Q: The target is the outer membrane lipoprotein Blc from Rhodobacterales: MSRGVLSALAALLMLTACSTESPLLPARSYRDTSVPIASAAAFDPSRYAGRWYEIASFPMPFQTGCRKTQAIYTPRGDGSFAVANSCTGRDGALREIEGDAVVTGPGRLEVRLDGVPFIAPYWVLWVDEGYRTAVVGVPSGRAGWILNRTPEITPDRFEAARRILAHNGYDLSKLQVTDQTGTP

The starting design is a 63-residue minibinder: MFTDEEIFDFIVRLIVKLNVDEEDVKEFLSYAEEILENSENNEDLEGDFAFLAFYILQIRKKR

In silico complex, binder last:
Amino acid sequence: MSRGVLSALAALLMLTACSTESPLLPARSYRDTSVPIASAAAFDPSRYAGRWYEIASFPMPFQTGCRKTQAIYTPRGDGSFAVANSCTGRDGALREIEGDAVVTGPGRLEVRLDGVPFIAPYWVLWVDEGYRTAVVGVPSGRAGWILNRTPEITPDRFEAARRILAHNGYDLSKLQVTDQTGTP
Amino acid sequence: MFTDEEIFDFIVRLIVKLNVDEEDVKEFLSYAEEILENSENNEDLEGDFAFLAFYILQIRKKR
């Protein structure tokens, strides 16, 4: 290949690499990381314990199909939680994964799932005064959730939760509503 | 705490253990490489790989 052709191809590849991502892969982050992100300053871990249903999330772009997604946080008595996450797969099979969460600051947790050596951040960006609805994010913006104590959420609470995500820089056009149909 | 090689090796071993479909393998490895290419400017490298591993664990195993 001549030097001119190779140089043009290299320039084109650099431009495409800088300006686009694959249509089959998500953006590396669902949030504008130049926007500040903050966890809830008034956070009581004991009130956060128990069951949370996922109302909406920013999923990875591959293999979606989890329905009835929920998490149970059980206090261990030492300031940590046992974590039990579950969903129903496309084949109808129950998928479960367990782990631990440790509170590291106001509204900030570190989560480790069984079989995974890496620690994931978990920032409660907002929780309402009654601890019925929560918004969770991460500094990298690779994940985010709206959680509720029941599988249904009122439209006004849902909109309030969406505004919290937007305030923390999340792109709401990427937020997907979780299928909670049939959840008891 | 983890080297780039240790992280990548764990992701590869997880993909093999779960018998992930070939098309998904390409996406996961490409994603892992993007995370590593930006690792010097990423204060949350470990967290990024934790989320990737979580999603790999959530996909349905195929025969």

Where do they meet?

A: The binder's three helices lie against target strands and loops. The target offers a hydrophobic stretch from Val116 to Pro121, a patch at Met60 and Phe62, and positive charges at Arg28 and Arg142. All structures and outcomes here are computed, with no experiment behind them. Each round edits the best design so far, called the parent.

Q: What does F2I+E34H do?

A: Binder Phe2, in the opening loop, rests on target Pro117 and Phe118, while Glu34 in helix 2 forms a salt bridge with target Arg28. The pair is a predicted loss, so the parent stays. The variant has no reliable placement. Losing either the ring or the charge could be responsible.

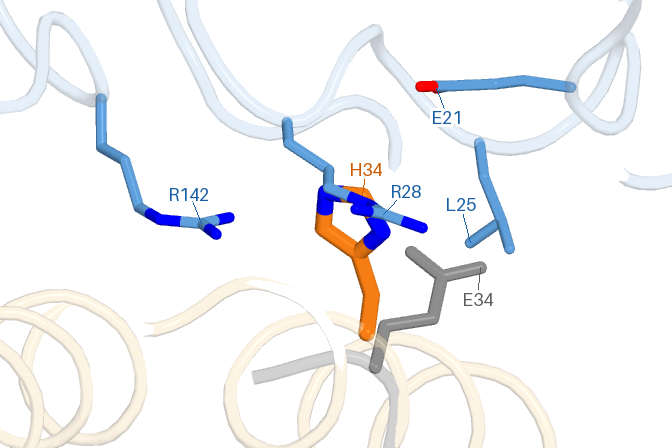
E34H is shown near target Arg28 and Arg142, with the old side chain gray, the new one orange and target residues blue. The close-ups each come from a single predicted structure, whose polar contacts are dashed; some don't hold up in repeat predictions, and the text doesn't count them.

Q: What about F51Y+I59L?

A: Both sit in helix 3, where Phe51 nestles among target Ala120, Pro121, Val138, Ala143 and Trp145, and Ile59 touches target Gln63. This is a predicted gain and becomes the parent. Binder Tyr51 keeps most of that packing and hydrogen-bonds to the backbone of target Pro121, while Leu59 only grazes target Arg95. The added hydroxyl plausibly helps, but the two edits cannot be separated.

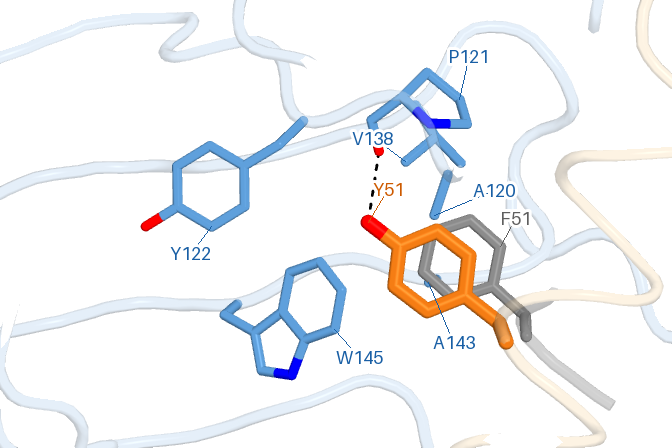
F51Y is shown among target Ala120, Pro121, Val138 and Trp145.

Q: How does E34W+F54W fare?

A: Binder Glu34 still pairs with target Arg28, and Phe54 in helix 3 lies against target Leu113. The variant is far less likely to bind, by the model, and is dropped. No dependable pose emerges, so crowding by the bulky tryptophans is only a guess.

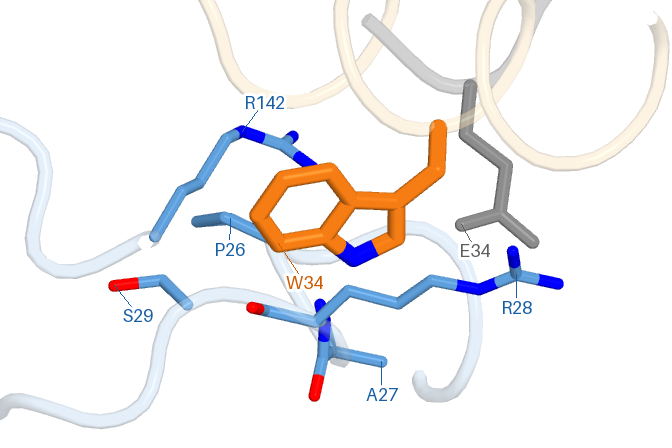
E34W is shown with target Pro26, Arg28 and Arg142.

Q: And F28M?

A: Phe28, in binder helix 2, leans on target Phe62. The edit is predicted to be advantageous and is kept. Met28 holds the same partner. Elsewhere, binder Glu34 and Ile35 reach target Pro26 and Arg142 respectively, and binder Tyr55 hydrogen-bonds to target Trp145. Some contacts go, including Glu34's salt bridge to target Arg28. Flexible methionine may let the helices settle better than a rigid ring does.

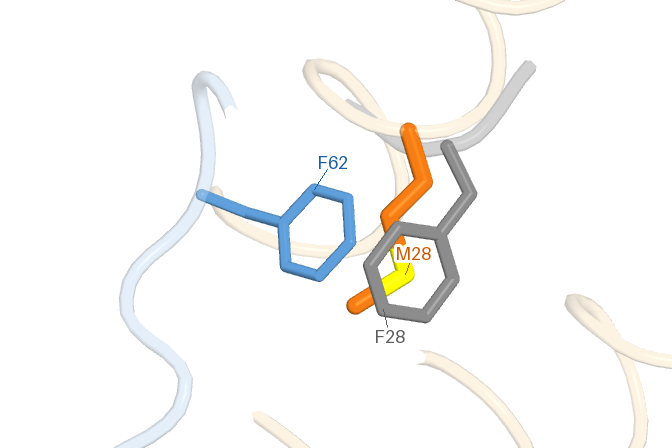
F28M is shown beside target Phe62.

Q: What happens with F10D?

A: Phe10, in binder helix 1, covers target Val116, Pro117 and Phe118. The result is a large predicted loss, and the parent stands. The binder cannot be placed with confidence, probably because a short, charged aspartate covers this hydrophobic loop poorly and is costly to take out of water.

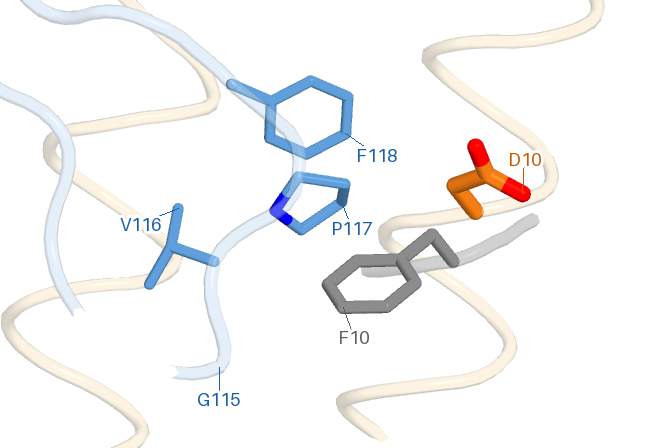
F10D is shown with target Val116, Pro117 and Phe118.

Q: What comes of A53R+L59K?

A: In this parent's helix 3, Ala53 touches target Val116, and Leu59 now meets target Phe62 and Thr64. The pair is predicted to be severely damaging and is discarded. There is no trustworthy pose to inspect. Both edits put long, positive side chains at largely nonpolar contacts, and either might be at fault.

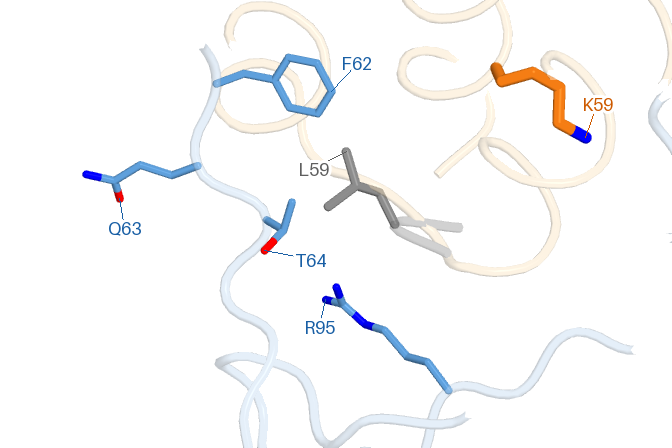
L59K is shown near target Phe62, Gln63, Thr64 and Arg95.

Q: What about Y31E+L57I?

A: Tyr31, in binder helix 2, lies across target Arg28, Met60 and Pro61. Leu57, in helix 3, touches target Ile97, Gly115 and Val116. This round brings a large predicted loss, and neither edit is kept. The model finds no convincing arrangement. Removing the ring may cost packing, and isoleucine, branched near the backbone, may fit differently from leucine.

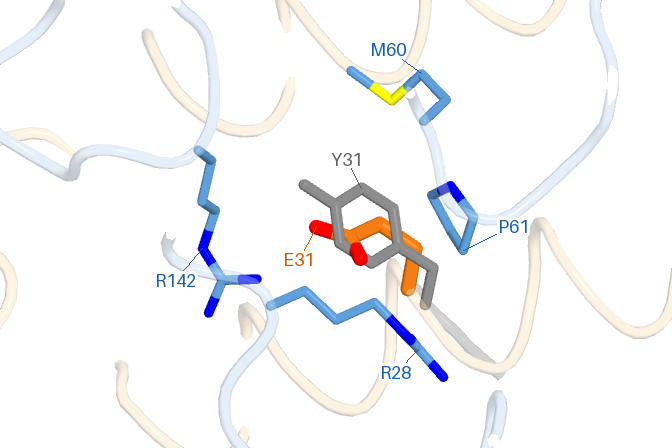
Y31E is shown with target Arg28, Met60, Pro61 and Arg142.

Q: How does E34D do?

A: Binder Glu34 currently touches target Pro26 and forms a salt bridge with target Arg142. The variant is more likely to bind, by the model, and becomes the parent. Asp34 keeps that bridge, rests against target Arg28, and adds hydrogen bonds involving backbone atoms with both arginines. Binder Glu27 and Ser30 also engage target Arg28, although binder Asp44 leaves target Pro121. The shorter side chain seems to position the same charge better.

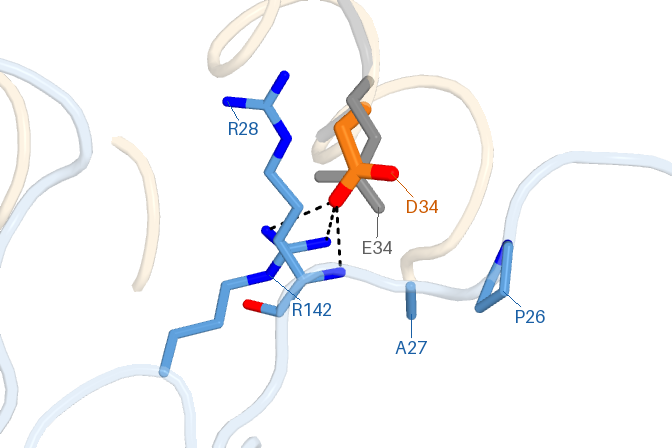
E34D is shown with target Pro26, Ala27, Arg28 and Arg142.

Q: And E5Y+F54Q?

A: Glu5, in binder helix 1, has no lasting contact with the target, while binder Phe54 sits against target Leu113. The pair is predicted to be highly damaging, so the parent is unchanged. Tyr5 finds no steady partner and Gln54 still reaches Leu113, but the binder shifts and loses contacts with target Ala27 and Arg28. A polar amide replacing a hydrophobic ring is the likelier cause, though it is not tested alone.

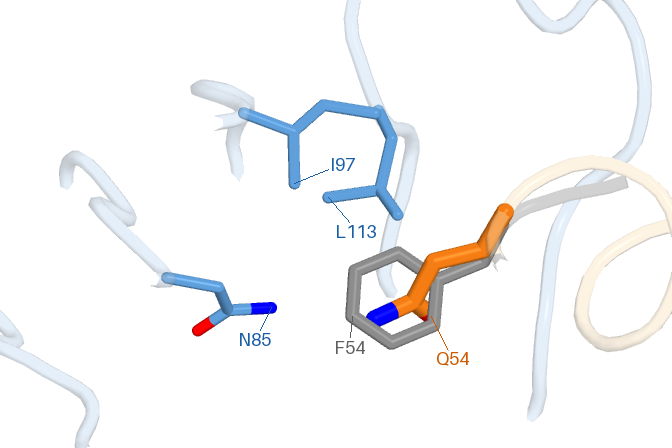
F54Q is shown among target Asn85, Ile97 and Leu113.

Q: What does Y31E do by itself?

A: Binder Tyr31 still spans target Arg28, Met60 and Pro61. The predicted loss is large, and tyrosine stays. Glu31 forms salt bridges with target Arg28 and Arg142 but leaves Met60, and binder Glu27, Ser30 and Asp34 each lose an interaction with those arginines. The new charge may compete with its neighbours while failing to replace the ring's packing.

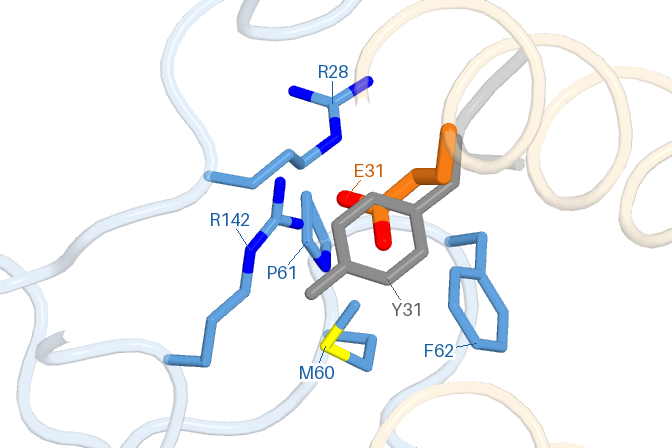
Y31E is shown near target Arg28, Met60, Pro61, Phe62 and Arg142.

Q: What about D48E?

A: Asp48, in binder helix 3, hydrogen-bonds to target Ser140 and forms a salt bridge with target Arg142. By the model, this variant is much less likely to bind, and it is set aside. Glu48 keeps the bridge but loses the hydrogen bond. Hydrogen bonds from binder Asp34 to target Arg142 and from binder Glu46 to target Ile119 also disappear. The extra length probably upsets a closely spaced polar network.

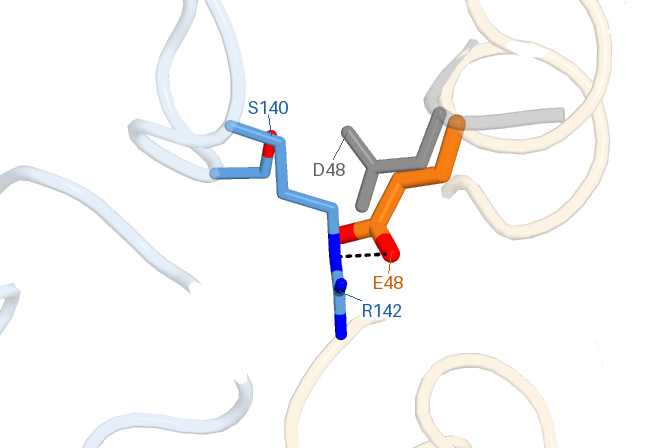
D48E is shown beside target Ser140 and Arg142.

Q: How does F8Y+R60Y turn out?

A: Neither Phe8, in binder helix 1, nor Arg60, in helix 3, touches the target consistently. The pair gives a predicted gain and is carried forward. The tyrosines make no steady target contact either. Binder Phe54 picks up target Arg112, while a few contacts elsewhere lapse. The contacts do not explain this result.

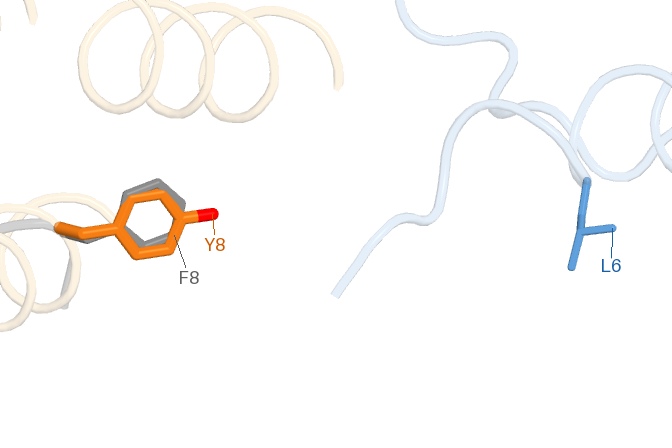
F8Y is shown with target Leu6.

Q: What happens with E27A+Y31E?

A: In this parent's helix 2, Glu27 touches target Phe62, and Tyr31 rests on target Met60 and Pro61. The edits are predicted to be damaging and are not kept. Both new residues retain those partners, and Glu31 adds a salt bridge to target Arg142. Binder Phe54 changes neighbours, and binder Glu40 loses its hydrogen bond to target Thr33. Smaller side chains may cover the patch less fully, but each edit's share is unclear.

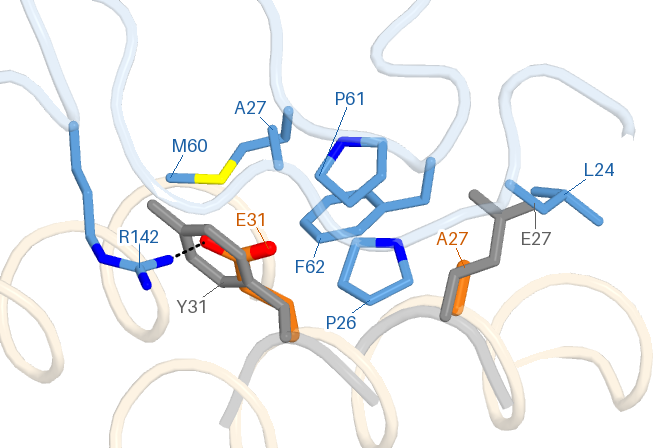
E27A+Y31E is shown with target Met60, Pro61, Phe62 and Arg142.

Q: And Y31E+Q58L?

A: Binder Tyr31 lies on target Met60 and Pro61, and Gln58, in helix 3, touches target Cys87. The outcome is a predicted loss, leaving the parent in place. Leu58 spreads over target Cys66, Ser86, Cys87, Arg95 and Ile97, and Glu31 pairs with target Arg28 and Arg142. However, binder Phe54 slips off target Val111 and Arg112. The missing tyrosine may outweigh the new contacts, and the effect of Q58L alone is unknown.

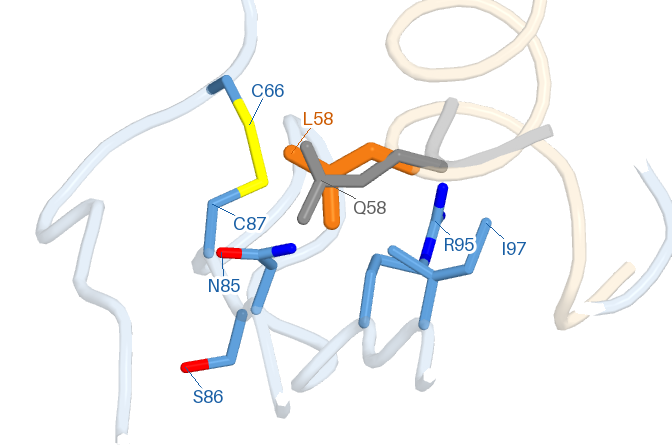
Q58L is shown among target Cys66, Ser86, Cys87, Arg95 and Ile97.

Q: What does Y31E alone do on this parent?

A: Binder Tyr31 starts from the same contacts, target Met60 and Pro61. The variant is less likely to bind, by the model, and is dropped. Glu31 touches both and forms salt bridges with target Arg28 and Arg142, yet binder Glu40, Glu46 and Phe54 lose target Thr33, Phe118 and Val111 respectively. The ring apparently seats the binder better than the added charge does, which could also account for the previous two rounds.

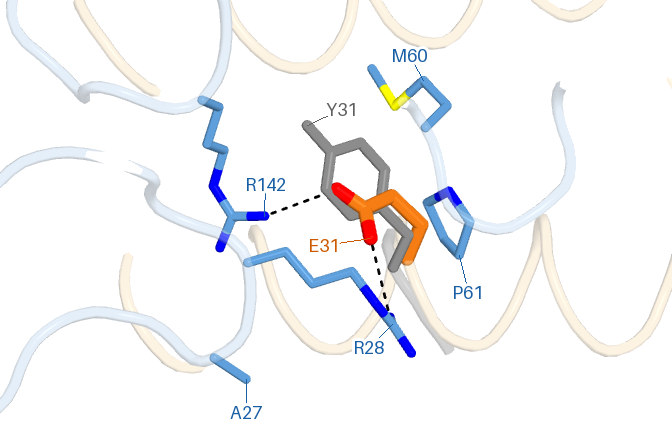
Y31E is shown beside target Ala27, Arg28, Met60, Pro61 and Arg142.

Q: Which design comes out best overall?

A: The one carrying F8Y+F28M+E34D+F51Y+I59L+R60Y, a large predicted gain over the start, with a confidently modelled interface.

Its sequence is: MFTDEEIYDFIVRLIVKLNVDEEDVKEMLSYAEDILENSENNEDLEGDFAYLAFYILQLYKKR

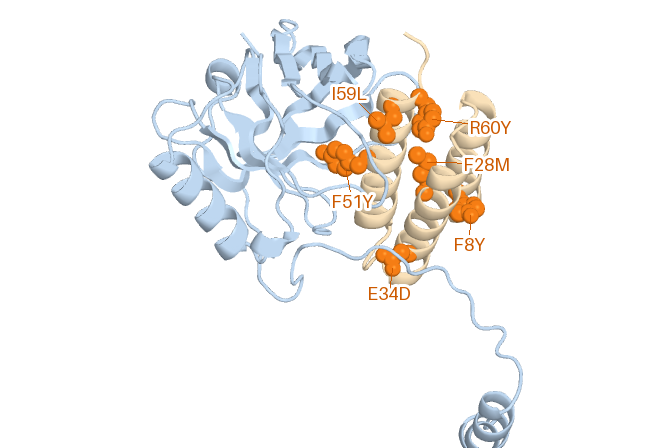
The final complex is shown with the target pale blue, the binder pale orange and side chains that differ from the start as orange spheres.

Q: So what does this target want from a binder?

A: The predictions favor hydrophobic cover across the site. Binder Phe2, Ile7 and Phe10 cover the loop around target Phe118. Binder Tyr51 sits beside target Trp145 with its hydroxyl at the Pro121 backbone, and binder Phe54 lies on target Leu113. At the target's Met60 to Phe62 patch, the model prefers flexible Met28 to phenylalanine and aromatic Tyr31 to glutamate. Among these binder positions, only 10, 28 and 31 are tested by single edits.

Around target Arg142, the predictions favor short acidic side chains, with aspartate ahead of glutamate at binder positions 34 and 48. They argue against replacing the rings at 10 or 31 with acids, even where new salt bridges form. More tentatively, since the evidence comes from paired edits, they favor keeping position 53 small and 59 nonpolar, and avoiding tryptophan or glutamine at 54.